# Nanobody mutations against N-formylglutamate amidohydrolase

Target, N-formylglutamate amidohydrolase from Actinomycetota (possibly a single domain): MPPTSRDAFTFDGEWTGQLVTTAIHTGHDLRAETARHMVLDESTRLREEDPFTDLIGAACPARVVVHRSRFEVDLNRERDEAVYRRPEDCWGLEVWDETPLPDDVTEGSLAVHDAFYAELGARLDEVAARGPFVLYDVHSYNHRRDGADEPEGPSEDNPEVNVGTGSLDRNRWGHVVDTFMSTLAGTDTAGGEIDVRENVRFKGAHLCAWVHDRYPDHGVALALEFKKTYMDEWTGEPDAARIAVLAQALGETVEPVLRSLGSPGRPR

Starting nanobody: QLQLVESGGGLVQAGGSMRLSCAASGSIIGDHMGWHRQAPGKQRELVAAINGGYTYYDDSVKGRFTISRDNTKNTVYLQMNSLKVEDTAVYYCARLADEDTFERYWGQGTQVTVSS

Modelled complex:
């Protein structure tokens, strides 16, 4: 029985276009071997994952959803860092009952990393053969880390959406970034604009860097970090109405962003 | 670029106490912060970490050391009590790698020497 690949992630939607969305930290699942060694409690694990980011991306045409917890395998890390081995690797969290994990348990998790990037690469090769493409790498982040009853972090340090572009060639693709940000910020959310800012807290990590390295002439990956205003960080409860608003807003960016991929002054 | 500057190290007798401070040049709100130490001839090791509502302590210091932070001053502290000769090391403040960053930032370190 293959323990890892197709149970770990799902590729869904319409892949004939030039926009793809990934939710690689939305998963909470653990395989049996990983679960036996896990000492990180469920509520803490959920709090350090990105629940419902698959739903925020659901209005986008091509979608990748990872079902495995980042604490089994972090797909936003290079292969040799994708399994948290020590508390230092995961900001001081004690994850495992045994340090180091047995090699066979670790290799089982790394097999998911290998399978994921192999399939993503195969799919994106076909997308890139048709021309430039945009990838939304959809994440979320905590802003009330001090406690359930504590104030949220200050808004100047915590945009509602952080757009990470650290590995992106902004000289070449800045107009795509600008279109994304202005469209998302301008989306009506019951009378308010979404606070969308670039590189305030996050610049992006491995998945976006991997896209830019593999597709230097075609790939425009945006590392999106939604502030967890759409759920309660401490109880894990979703705000379904807010999720729907964010999903609609992200979906409304697709057409303008795809139009911006055309070169200014070079009509097709 | 974030800069981290440690202070408060020095010479202390075994059984004594010492408080280290780490001043950041910018905001550390929402960051995962930690203290590492490196004794002569040993690898650098994580001693304590703080990330929102969670704290971590290495077994060798649990119950003796306390990490804390003051976000209004962009400062992280390490209170060290009941110091042992084995605690002698250079202590480094760090911003740890976390969920969606791969960069770590280190201070220059401060020497702590515990005499018998």
């Amino acid at each position: 029985m293959p323990p890892t690949s197709r149970d770990a992630f799902t590729f869904d939607g319409e892949w004939t276009g030039q926009l793809v969305t990934t939710a690689i930290h939305t998963g909470h699942d653990l395989r049996a071997e990983t679960a036996r060694h896990m000492v990180l409690d469920e509520s803490t694990r959920l709090r350090e994952e990105d629940p419902f980011t698959d739903l925020i991306g659901a209005a986008c045409p091509a979608r990748v959803v990872v079902h495995r917890s980042r604490f089994e395998v972090d797909l936003n890390r290079e292969r040799d860092e994708a399994v948290y081995r020590r508390p230092e690797d995961c900001w001081g969290l004690e994850v495992w009952d045994e340090t180091p994990l047995p090699d066979d348990v670790t290799e089982g998790s790394l097999a998911v990393h290998d399978a994921f990037y192999a399939e993503l690469g195969a799919r994106l090769d076909e997308v890139a053969a048709r021309g430039p493409f945009v990838l939304y790498d959809v994440h979320s982040y905590n802003h009330r880390r001090d406690g359930a009853d504590e104030p949220e972090g200050p808004s100047e340090d915590n945009p509602e959406v952080n757009v990470g572009t650290g590995s992106l060639d902004r000289n070449r693709w800045g107009h795509v970034v600008d279109t994304f940000m202005s469209t998302l910020a301008g989306t009506d959310t019951a009378g308010g604009e979404i606070d969308v800012r670039e590189n305030v807290r996050f610049k992006g990590a491995h998945l976006c860097a991997w896209v830019h390295d593999r597709y230097p002439d075609h790939g425009v990956a945006l590392a999106l970090e939604f502030k967890k205003t759409y759920m309660d960080e401490w109880t894990g409860e979703p705000d379904a109405a807010r999720i729907a608003v964010l999903a609609q807003a992200l979906g409304e960016t697709v057409e303008p962003v795809l139009r911006s991929l055309g070169s200014p002054g070079r009509p097709r | 670029q974030l800069q981290l500057v440690e202070s408060g190290g020095g010479l202390v007798q075994a059984g004594g106490s010492m408080r280290l401070s780490c001043a950041a040049s910018g905001s550390i709100i929402g960051d995962h912060m930690g203290w590492h130490r490196q004794a002569p001839g040993k690898q650098r090791e994580l001693v304590a970490a703080i990330n929102g509502g969670y704290t971590y302590y290495d077994d060798s210091v649990k119950g003796r050391f306390t990490i804390s932070r003051d976000n209004t001053k962009n400062t992280v502290y390490l209170q060290m009590n009941s110091l042992k000769v084995e605690d002698t090391a250079v202590y480094y403040c760090a911003r740890l790698a976390d969920e969606d960053t791969f960069e770590r930032y280190w201070g220059q370190g401060t020497q702590v020497t515990v005499s018998s």

The target site consists largely of loops. It includes a stretch around W91, another from R145 to P154, the basic residues R70, R77 and R201, and the acidic E48, D74 and E225. Numbering is sequential along each chain and follows no antibody scheme.

All structures and binding effects here are model predictions, not experimental findings. Each mutant is made from, and compared with, the incumbent, meaning the best design so far.

## CDR2 near target W91 and R145

Problem: Binder A49 makes only slight contact with target W91 and G92. What does A49K do?

Solution: Computed binding goes down sharply, and the starting design stays. The mutant cannot be placed reliably, so its contacts are unknown. A long, charged lysine may not fit where alanine does.

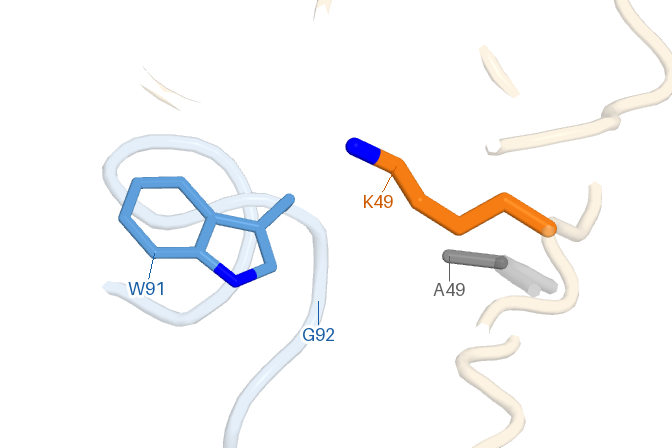
A49K beside target W91 and G92, with the old side chain gray, the new one orange and target residues blue. Each close-up shows one of several predicted models, with close polar atoms joined by dashes; the discussion ignores those that don't recur across predictions.

Problem: Binder G53 grazes target R145. How does G53L fare?

Solution: Computed binding is essentially unchanged, and glycine stays. Leucine rests against target D146 and binder N51 gains a hydrogen bond to target R145, but these contacts bring no evident benefit.

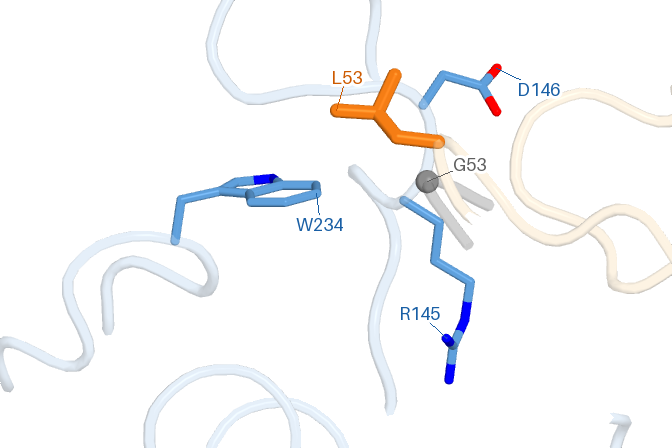
G53L with target R145, D146 and W234.

## CDR1 and CDR3 near target P154 and R201

Problem: Binder I29, in CDR1, lies against target P154. What follows from I29L?

Solution: The modelled interface is about as good as before, so the incumbent stands. Leucine contacts target D146, G153 and P154, while binder G30 loses its backbone hydrogen bond to target R201. Gain and loss may cancel.

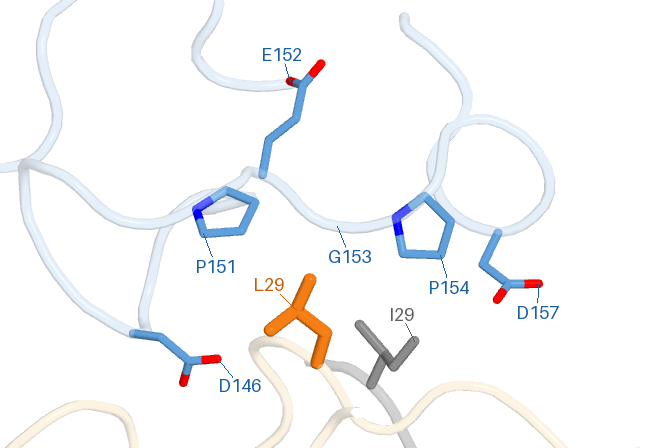
I29L with target D146, P151 to P154, and D157.

Problem: Binder A97, in CDR3, lightly touches target W91. What is the effect of A97V?

Solution: The modelled interface improves, and this mutant becomes the incumbent. The pose shifts, and valine lies against target R201, with a backbone hydrogen bond to it. Binder G30 trades its hydrogen bond to target R201 for one to D146, and binder N51 gains bonds to target E48 and R145. Binder I29 loosens from target P154, and binder E99 loses its backbone bond to target R70. The benefit may come from this whole rearrangement.

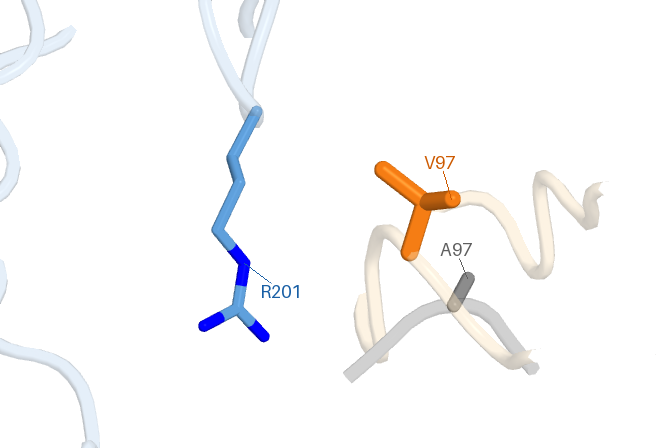
A97V beside target R201, with the old binder laid onto the new pose.

Problem: Binder S27, in CDR1, now rests on target P154. How does S27R compare?

Solution: The mutation is computed to be unfavorable and is dropped. Arginine still meets target P154 but finds no charged partner, and binder N51 loses its hydrogen bond to target E48. The contacts do not clearly explain the decline.

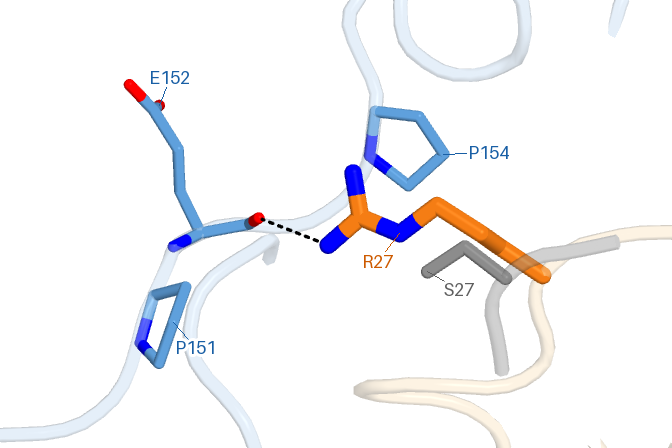
S27R with target P151, E152 and P154.

Problem: Binder I29 now only skims target D146 and P151 to P154. What does I29R do?

Solution: Computed binding holds about level, and isoleucine stays. Arginine lies along target P151, E152 and G153. Possibly offsetting this, binder R95 approaches the like-charged target R201, and binder N51 loses its bond to target E48.

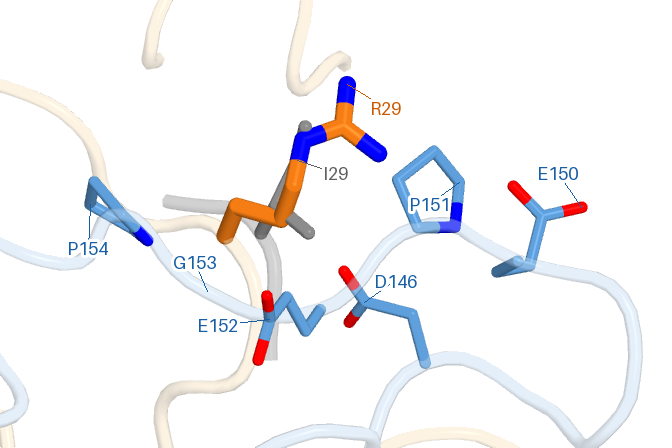
I29R with target D146 and E150 to P154.

## CDR2 between target R145 and G92

Problem: In the shifted pose, binder G53 brushes target R145 and W234. What does G53L do here?

Solution: The mutation is again computed to be neutral and is set aside. Leucine now contacts target W234, but this hydrophobic pairing seems to add little.

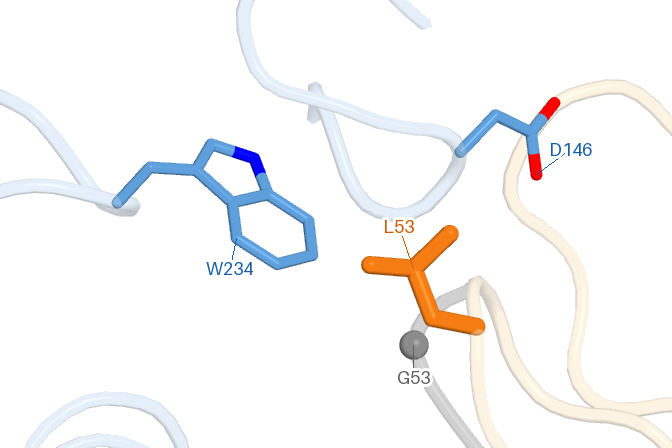
G53L with target D146 and W234.

Problem: Binder N51 hydrogen-bonds to target E48 and R145, resting against the latter. How does N51D fare?

Solution: Computed binding goes up, and N51D joins A97V in the incumbent. Aspartate forms a salt bridge with target R145, and binder G52 gains a backbone-to-backbone hydrogen bond with the same arginine. Together these probably outweigh repulsion from nearby target E48.

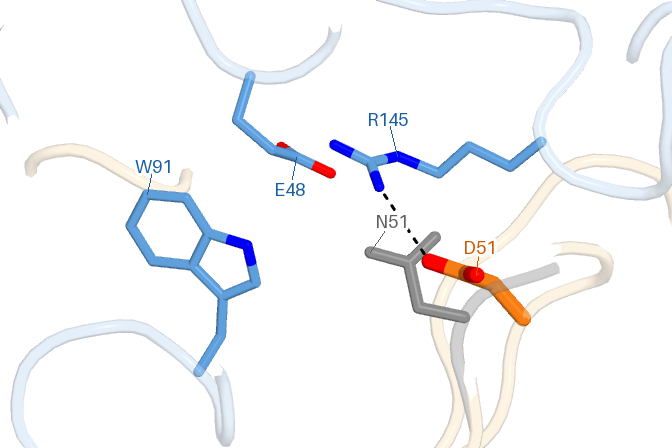
N51D with target E48, W91 and R145.

Problem: Binder Y56 lies against target P87 and G92. What follows from Y56N?

Solution: The modelled interface deteriorates badly, so tyrosine stays. Asparagine touches target G92 and hydrogen-bonds to its backbone, but the P87 contact is lost. One polar bond apparently cannot replace an aromatic ring against proline.

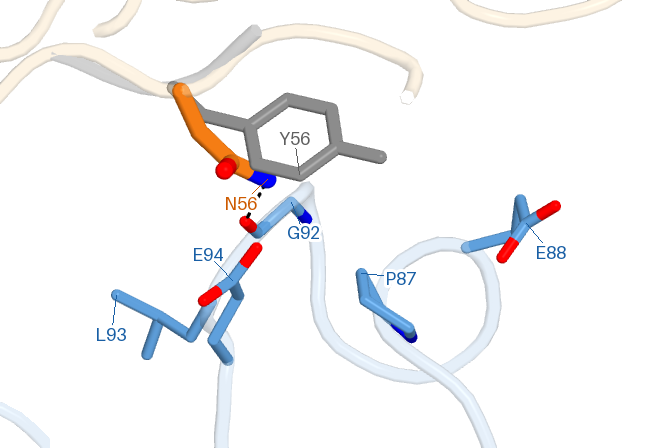
Y56N with target P87, E88 and G92 to E94.

Problem: Binder G52 shares a backbone hydrogen bond with target R145. What is the effect of G52W?

Solution: It is computed to be strongly unfavorable, and glycine stays. Tryptophan contacts target T44, R47, R145, D146 and W234 and hydrogen-bonds to target E48, yet the backbone bond disappears. Its bulk may prevent the close approach that glycine allows.

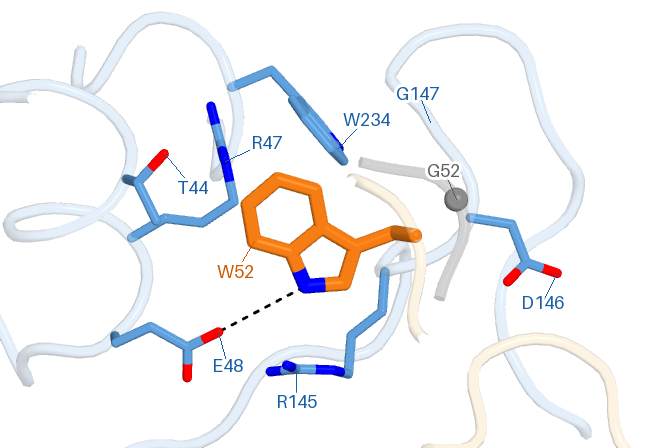
G52W with target T44, R47, E48, R145, D146 and W234.

## CDR3 near target R70 and R77, and CDR1 near P151

Problem: Binder D100 forms a salt bridge with target R70 and touches and hydrogen-bonds to target N76, close to the target acids D74 and E225. What does D100L do?

Solution: Computed binding goes down steeply, and aspartate stays. No reliable pose emerges to show new contacts. Leucine removes the charge repulsion but can supply neither salt bridge nor side-chain hydrogen bond, which probably matter more in these polar surroundings.

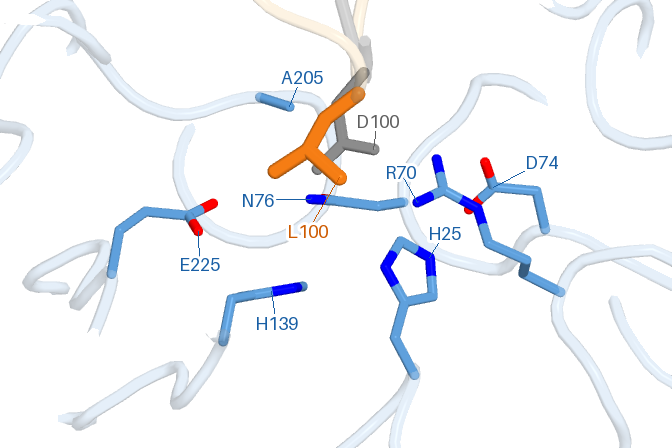
D100L with target R70, D74, N76, H139 and E225.

Problem: Binder I29 currently rests on target P151. How does I29Y compare?

Solution: The modelled interface deteriorates greatly, and the mutant is dropped. Tyrosine contacts target D146 and P151 to G153, hydrogen-bonding to the P151 backbone, and binder L46 meets target E88. However, binder S27 leaves target P154, and binder H32 and G52 lose hydrogen bonds to the backbones of target W91 and R145. Since earlier incumbents tolerate leucine and arginine, the rigid ring may be what displaces these contacts.

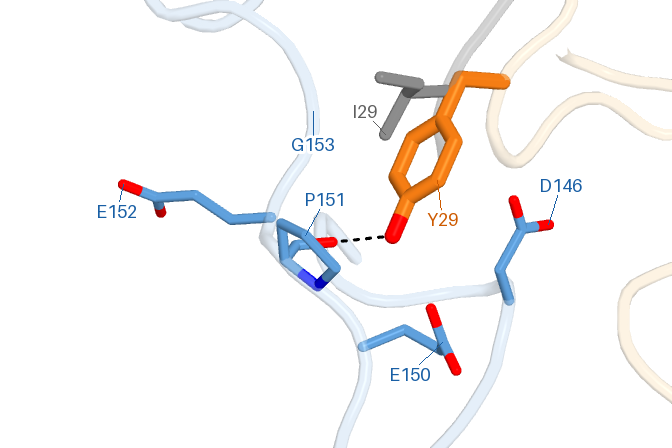
I29Y with target D146 and E150 to G153.

Problem: Binder F102, in CDR3, contacts target R77, D89, C90 and W91. What follows from F102E?

Solution: The mutation is computed to be favorable and is carried forward. Glutamate keeps only the contact with target R77, now with a salt bridge. Charge pairing appears to be worth more here than the ring's broader contact.

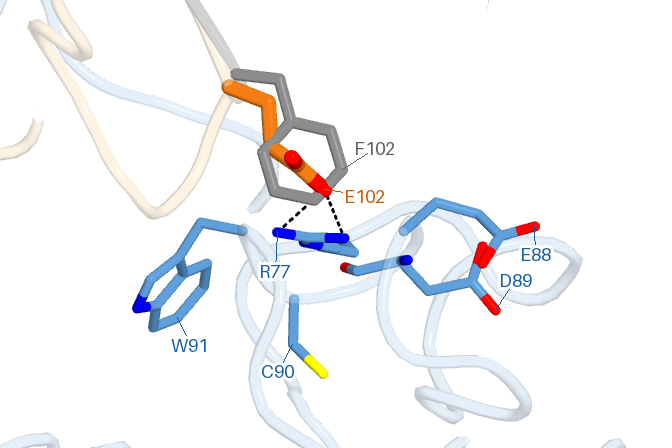
F102E with target R77 and E88 to W91.

## CDR2 near target P87, and CDR1 near R145

Problem: Binder Y56 now contacts target P87, G92 and E94. How does Y56Q fare?

Solution: Computed binding goes down, and the incumbent stands. Glutamine retains only target G92. Both amides lose target P87, suggesting that this position benefits from the ring's broad surface.

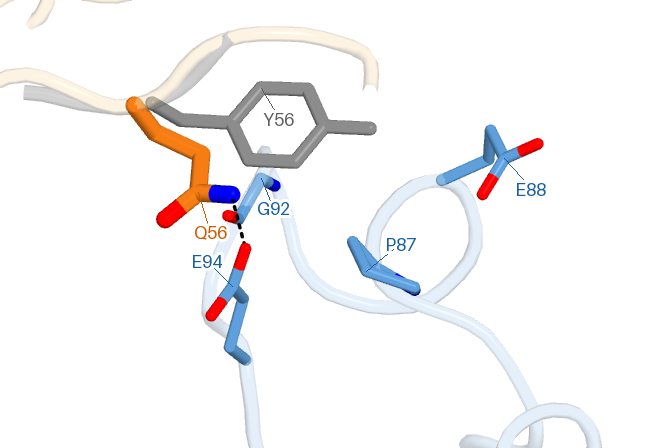
Y56Q with target P87, E88, G92 and E94.

Problem: Binder D31, in CDR1, has marginal contact with target R145. What is the effect of D31E?

Solution: Computed binding hardly moves, and aspartate stays. The longer glutamate reaches target R201 and forms a salt bridge, whose value may be offset by the cost of desolvating and ordering the side chains.

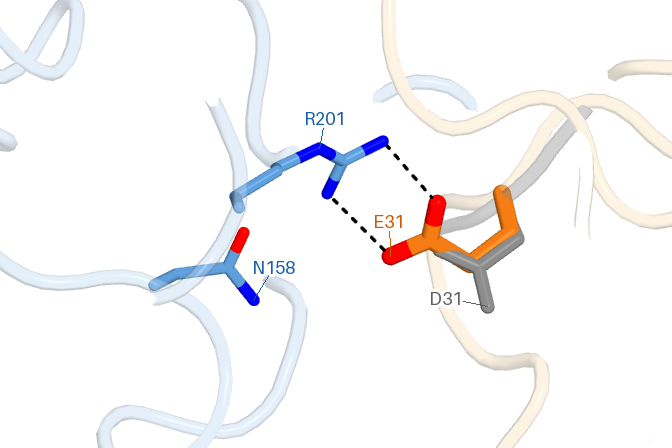
D31E with target N158 and R201.

## The whole interface

The best design carries A97V, N51D and F102E. Its predicted interface is confident and ranks far above that of the starting nanobody.

Final sequence: QLQLVESGGGLVQAGGSMRLSCAASGSIIGDHMGWHRQAPGKQRELVAAIDGGYTYYDDSVKGRFTISRDNTKNTVYLQMNSLKVEDTAVYYCARLVDEDTEERYWGQGTQVTVSS

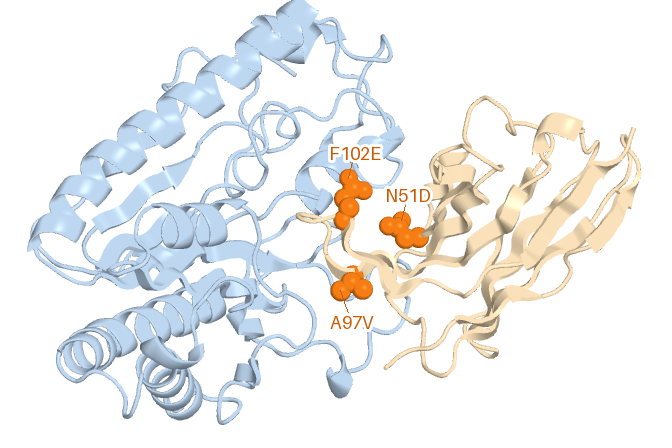
The final complex, with the target pale blue, the binder pale orange and the side chains changed by A97V, N51D and F102E as orange spheres.

The predictions favor acidic binder residues facing target arginines: D51 at R145, D100 at R70 and E102 at R77. They also favor valine at binder position 97 against target R201, tyrosine at 56 against target P87, and glycine at 52 beside the target R145 backbone. Binder H32, L96 and E99 contact target W91, although no mutant tests them.

On the binder, the predictions disfavor lysine at 49, arginine at 27, bulky rings at 29 and 52, amides at 56 and leucine at 100. Leucine at 53, leucine or arginine at 29 and glutamate at 31 make little difference, so an extra contact, even a salt bridge, does not by itself raise computed binding.